# Editing a minibinder against a Vibrio DUF2170 protein

The target, a DUF2170 family protein from Vibrio: MNWTTQSLAEALEKTGNYKAVVTDETALSVFSKEQEMPLVVVIKGDFMSVEAKMFDEKEIVNSANINELLLKATDFLQLSAFTIREVEGTKTYFIVGQLSSSTIIENVKLEIETMFDNLMDAVDLVLKQNEIDSKE

The starting minibinder, 84 residues long: MDELFELFIEARDNGESPLSIYKKLYKFYKKLQSSGESTDEFYEVLKKYAKNNKDDSDEDLDPFGDDNIAQAARYVLYALKRTQ

In silico complex, binder last:
Amino acid sequence: MNWTTQSLAEALEKTGNYKAVVTDETALSVFSKEQEMPLVVVIKGDFMSVEAKMFDEKEIVNSANINELLLKATDFLQLSAFTIREVEGTKTYFIVGQLSSSTIIENVKLEIETMFDNLMDAVDLVLKQNEIDSKE
Amino acid sequence: MDELFELFIEARDNGESPLSIYKKLYKFYKKLQSSGESTDEFYEVLKKYAKNNKDDSDEDLDPFGDDNIAQAARYVLYALKRTQ
């Protein structure tokens, strides 16, 4: 049985730790009360994506270095990957996690919790790399 | 605490990026810690800004707000939570 945006929003709210609002047929906005962070969940057929915006290209000194850094970080930041999307003409970095839309609620919670820890680790790496790149 | 509010006003006026604001806020926190000053008000102020505090009203809180100050405040709050 696959989650819908409505059924997942209801299940997340029943845990007591999330506020969840359906924003269209394939997306819901989720706020983690414990982590105090917002995210988006996208559900399309058998696939679910848990996503958070990180920063855009204006934060970056050297994009080649940051892109390589984040690709390497995917190897050790479990359950998360990084992607670039254009948002209103600006390259924007996202942290993403991919799940089956038939997964259990405990796995969705684990993905969200892990993603924000990985997000903070990634932010620290990016800030350090920017400092290095500013000196060159 | 007037310095903190000046930091937010300047950040908004200059359109500062979320990571730039994050660095300044974290540095401010470190100064409070090292001076032995209480951090309670700092936490309470950041909690309001993390929920898109448009006009400092408790009734206009929006946890989904996408403004740069809100994003920076959320990052600081979570970074501090992980170290405690």

The target's site combines a helical face, including D117, M120, V123 and L127, with strands bearing F31, M37, K53 and M54, and nearby E59. The binder meets it with its second and fourth helices and adjoining loops. All structures and binding outcomes here are computed, not measured.

## 1. Positions 55, 59 and 64

The binder's loop residue F64 rests on target K19, S29, V30 and F31, while its D55 and E59 make no lasting contact. Do D to G at position 55, E to A at 59 and F to D at 64 give the target a stronger predicted partner?

No, a far weaker one, with no reliable placement. Replacing a packed ring with a charge is the likeliest cause, though it is not tested alone.

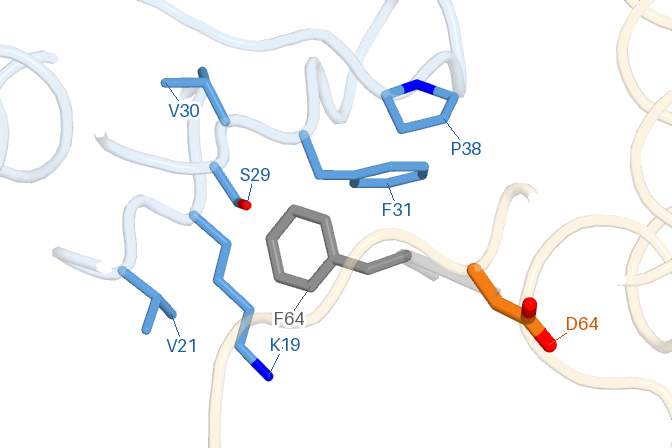
F to D at 64, overlaid on the earlier pose near target K19, S29 and F31, with the old side chain gray, the new orange and target residues blue. Dashes in these pictures mark polar contacts in a single prediction; the text counts only contacts that most of the models share.

## 2. Positions 18, 71 and 82

Binder P18 grazes target E59, Q71 hydrogen-bonds to the target's M54 backbone, and R82 forms salt bridges with target D117 and D121. Would P to H at position 18, Q to K at 71 and R to Y at 82 improve on the current lead?

No, a large predicted setback, leaving no credible pose. Tyrosine cannot replace those salt bridges, but any of the edits may contribute.

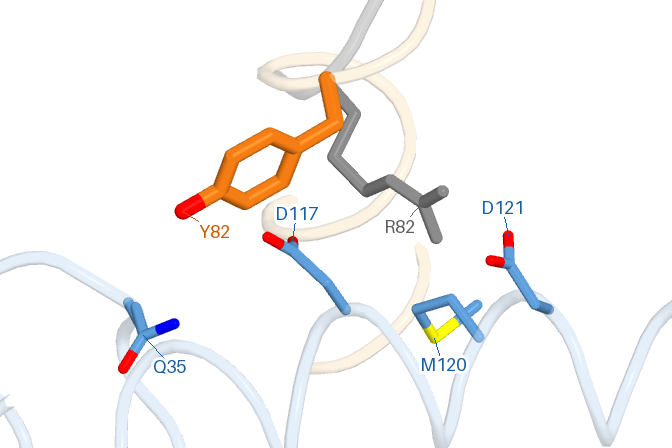
R to Y at 82, overlaid on the earlier pose beside target D117, M120 and D121.

## 3. Positions 22 and 77

In the binder's second helix, Y22 lies against target M120, V123 and L127; in its fourth, L77 brushes target E36. How do Y to M at position 22 and L to Q at 77 change predicted binding?

They erode it severely, and the binder finds no dependable position. The patch may need a ring, or L77 may support the binder's fold.

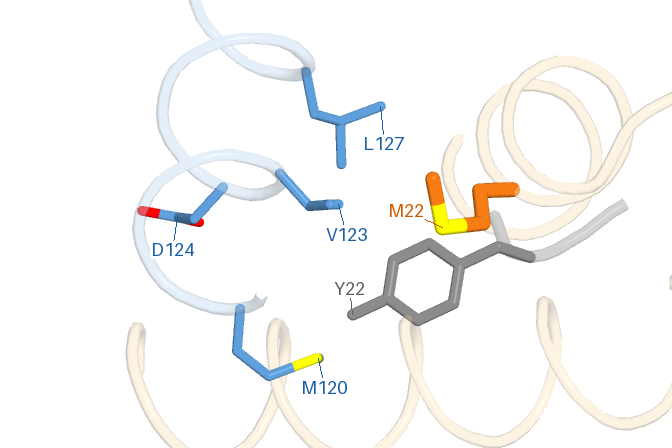
Y to M at 22, near target M120, V123 and L127.

## 4. Positions 19, 22 and 81

Beside binder Y22 on its hydrophobic patch, L19 touches target F55, E59, V123 and L127. Binder K81 hydrogen-bonds to the target's E34 backbone. Which way do L to Y at position 19, Y to F at 22 and K to D at 81 move predicted binding?

Sharply downward, with no trustworthy pose. Tyrosine may crowd the leucine's niche and aspartate may repel target E34, but the effects cannot be separated.

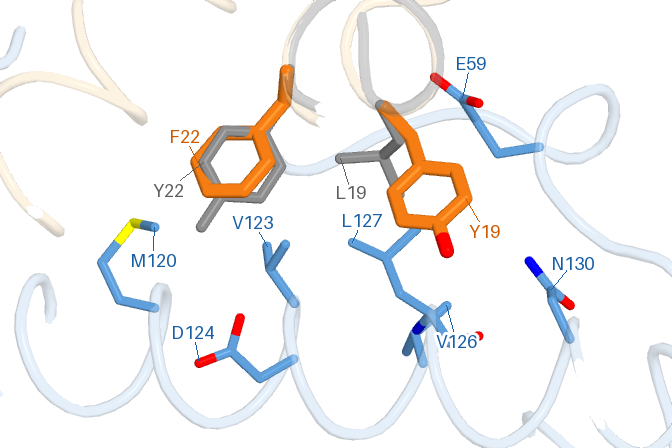
L to Y at 19 and Y to F at 22, overlaid on the earlier pose near target E59, V123 and L127.

## 5. Position 66

The binder's loop residue D66 forms a salt bridge with target K53. Does D to K at position 66 make a stronger predicted partner than the current lead?

No, a weaker one. K66 finds no steady partner, the binder shifts, and its P63 and F64 lose some packing. Giving up a charge pair without a replacement probably unsettles this loop.

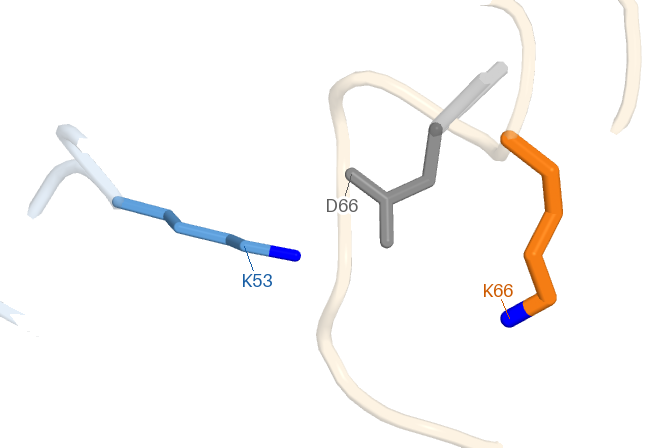
D to K at 66, with target K53.

## 6. Position 17

Binder S17, just before the second helix, touches and hydrogen-bonds to target E59. Would S to T at position 17 improve the design?

Yes, a predicted improvement, and this becomes the current lead. T17 keeps the hydroxyl and the same interactions, so the contacts do not explain the gain.

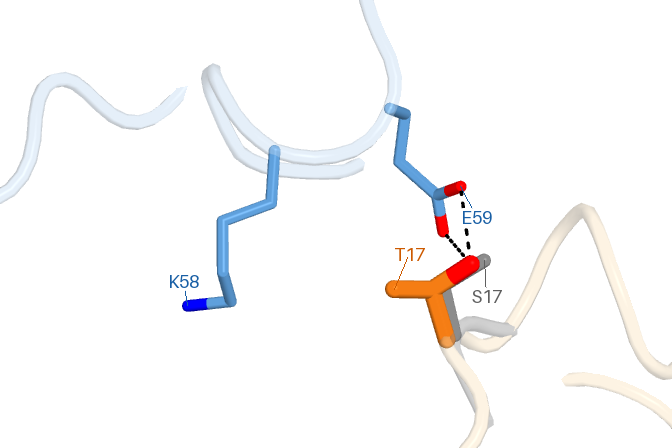
S to T at 17, beside target K58 and E59.

## 7. Positions 22 and 63

Binder Y22 now covers target M120 and L127, and the loop residue P63 leans on target F31. What do Y to E at position 22 and P to Y at 63 do to predicted binding?

They erode it badly, and no convincing pose emerges. Glutamate seems ill suited to a hydrophobic patch near target D124, though losing the proline may also matter.

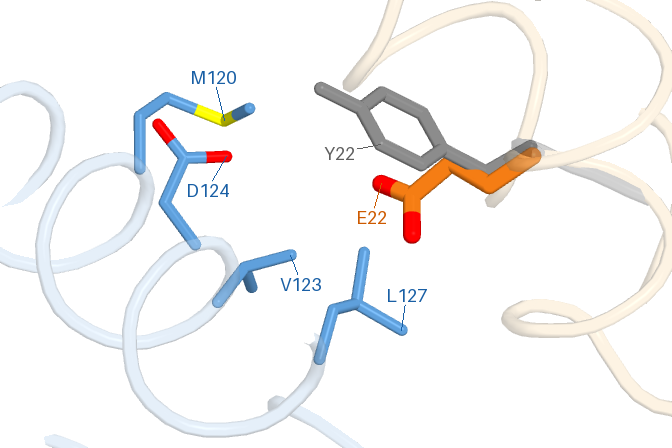
Y to E at 22, overlaid on the earlier pose near target M120, D124 and L127.

## 8. Position 63

Binder P63 contacts target F31. In what direction, if any, does P to V at position 63 move predicted binding?

Downward. V63 holds no steady contact. Binder Y22 regains target V123, but binder K23 and F64 lose target L127 and V21, respectively. Proline's rigid backbone may help present the loop to the strands.

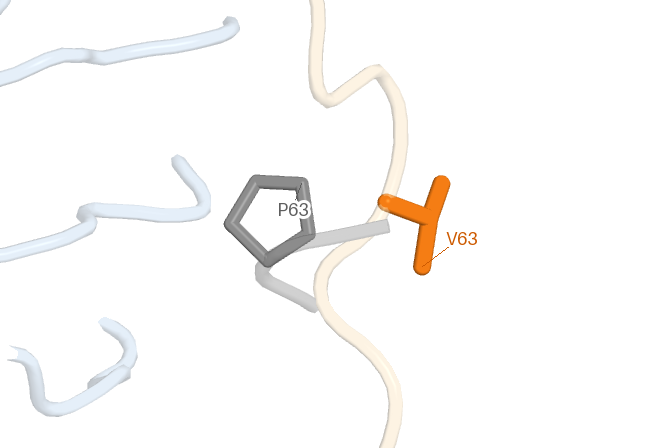
P to V at 63, with the old binder overlaid on the new pose and no target residue close enough to draw.

## 9. Positions 60, 63 and 81

Binder D60 has no regular partner, P63 meets target F31, and K81 bonds to the target's E34 backbone. Do D to Y at position 60, P to V at 63 and K to Y at 81 yield a stronger predicted partner?

No, a much weaker one, without a reliable pose. Valine already hurts alone, and losing the lysine's hydrogen bond may add to the damage.

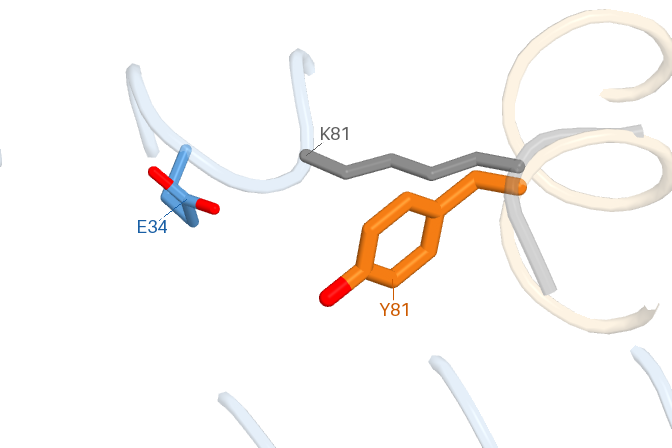
K to Y at 81, overlaid on the earlier pose beside target E34.

## 10. Position 75

In the binder's fourth helix, Y75 nestles among target M37, L119 and M120 and hydrogen-bonds to the target's M54 backbone. Would Y to R at position 75 improve on the current lead?

No, a major predicted setback: the binder can no longer be placed with confidence. This largely nonpolar pocket probably favors a ring over a buried charge.

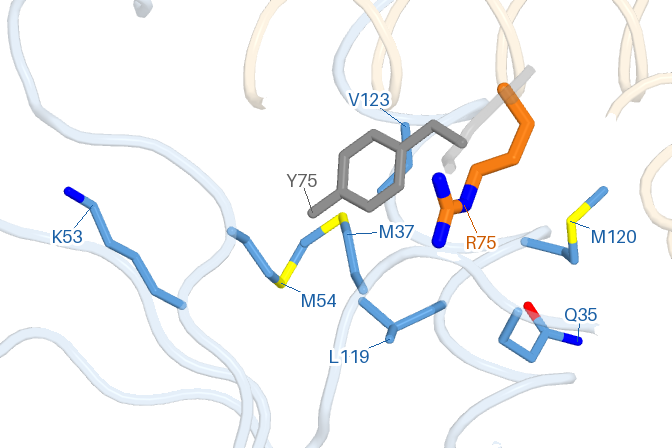
Y to R at 75, among target M37, M54, L119 and M120.

## 11. Positions 18 and 78

Binder P18 skims target E59. Binder Y78 hydrogen-bonds to target Q35 and D117 and packs against M37, F116 and M120. How do P to N at position 18 and Y to Q at 78 affect predicted binding?

They erode it greatly. N18 gains a backbone hydrogen bond with target E59. Q78 keeps target Q35, M37 and M120 and adds E36, but loses F116 and D117, while binder F64 changes partners. Losing the broad ring plausibly outweighs the new bonds, though that edit is not isolated.

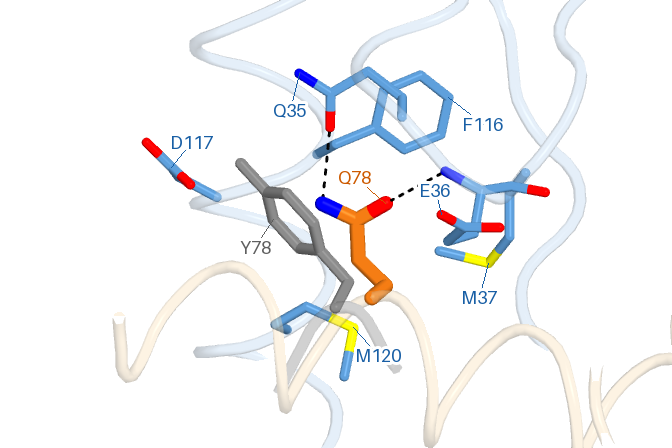
Y to Q at 78, near target Q35, M37, F116 and D117.

## 12. Position 79

Binder A79, in the fourth helix, only just reaches target M120. Which way, if any, does A to S at position 79 move predicted binding?

It stays about level, so the current lead stands. S79 touches target M120 just as lightly, suggesting that a small side chain contributes little here.

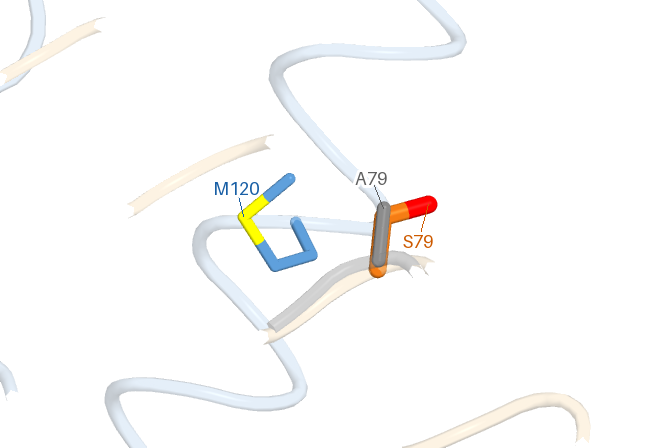
A to S at 79, beside target M120.

## 13. Positions 18, 60 and 79

Binder P18 and A79 lightly touch target E59 and M120, respectively, and D60 has no steady contact. Do P to V at position 18, D to Y at 60 and A to R at 79 make a stronger predicted partner?

No, a weaker one. V18 makes a backbone hydrogen bond with target E59, Y60 meets target F31, and R79 pairs with target D124. However, binder P63 leaves target F31 for S29, and F64 loses target K19 and V21. That loop rearrangement may cost more than the additions provide.

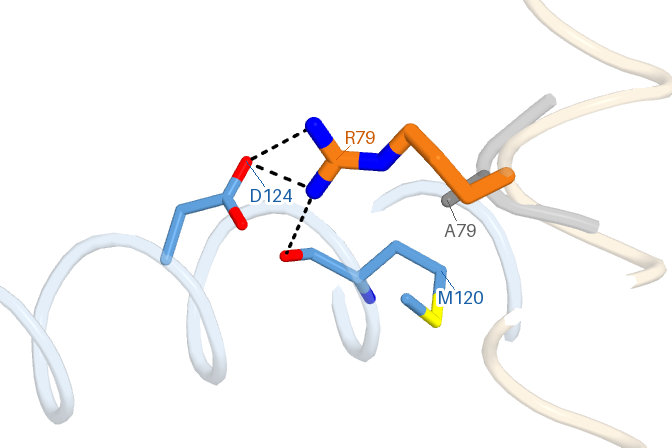
A to R at 79, near target M120 and D124.

## 14. Positions 17 and 26

Binder T17 hydrogen-bonds to target E59, while Y26, in the second helix, has no lasting target contact. Would T to G at position 17 and Y to L at 26 improve the design?

Yes, a predicted improvement, and both edits enter the current lead. G17 hardly touches the target and L26 stays clear. Binder S20 now makes a backbone hydrogen bond with target E59, and P18 and Y22 gain target F55 and V123, although K23 loses target L127. The helix may seat better, through either edit or both.

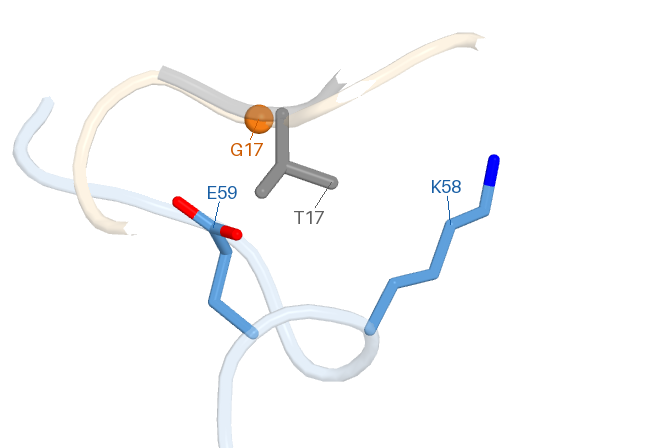
T to G at 17, beside target K58 and E59.

## 15. Positions 60, 66 and 75

Binder D60 lacks a partner, D66 pairs with target K53, and Y75 fills the pocket of target M37, L119, M120 and V123, bonding to M54's backbone. How do D to Y at position 60, D to K at 66 and Y to W at 75 change predicted binding?

They boost it, and all three join the current lead. Y60 packs against target K19, and K66 now finds a salt bridge, with target E88. W75 keeps the pocket contacts and trades the hydrogen bond for packing on target M54. Binder G65 adds a backbone hydrogen bond with target K53. The larger ring may fill the pocket better, but no edit can take sole credit.

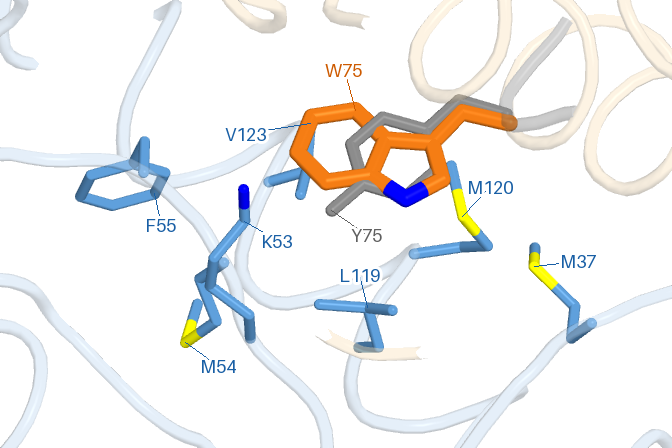
Y to W at 75, among target M37, M54, L119, M120 and V123.

## 16. Position 65

The binder's loop residue G65 makes a backbone hydrogen bond with target K53. In what direction does G to P at position 65 move predicted binding?

It stays roughly put, and the edit is not kept. P65 retains the bond and touches target P38, but binder P63 loses target P38 and L39, and F64 loses target A52. Gains and losses appear to cancel.

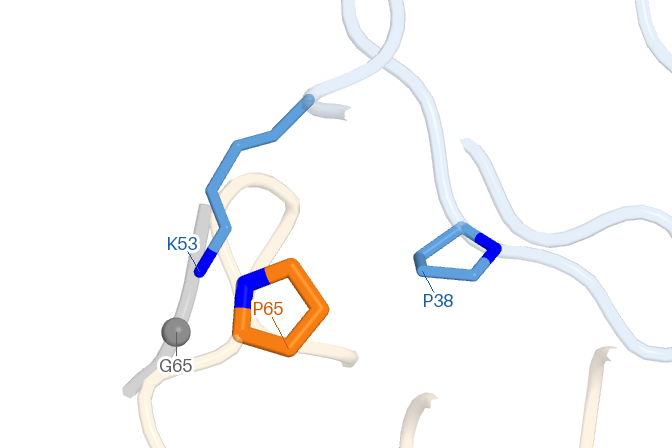
G to P at 65, beside target P38 and K53.

## What the target favors

Design 15 is the best overall, predicted to bind far better than the start, with a confidently modelled interface. It carries G17, L26, Y60, K66 and W75.

Its sequence: MDELFELFIEARDNGEGPLSIYKKLLKFYKKLQSSGESTDEFYEVLKKYAKNNKDDSDEYLDPFGKDNIAQAARWVLYALKRTQ

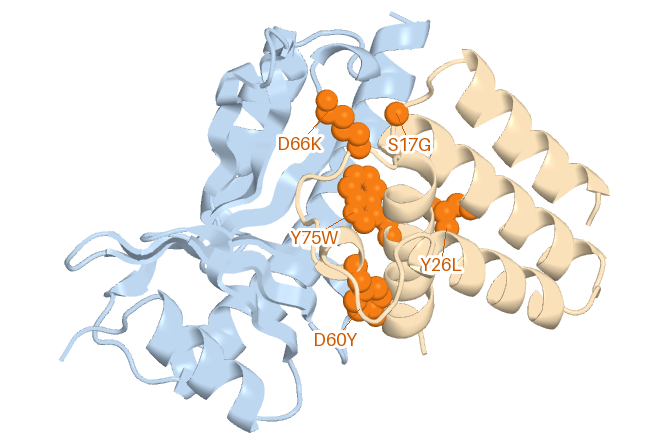
The final complex, with the target pale blue, the binder pale orange and side chains that differ from the start as orange spheres.

The predictions favor a hydrophobic center: a large aromatic at binder position 75, Y78 across target M37, F116 and D117, and L19 and Y22 over target V123 and L127. Around it, binder R82 pairs with target D117 and D121, while Q71 and K81 bond to the target's backbone. The loop meets the strands through P63 and an aromatic F64. Apart from positions 63 and 75, support for these residues comes from contacts and combined edits.

Binder position 17 needs no side chain, at least alongside L26, and position 79 tolerates alanine or serine. Lysine at 66 appears useful only where it reaches target E88. The predictions discourage charges in the hydrophobic center, replacing P63, and adding peripheral contacts at the expense of existing packing.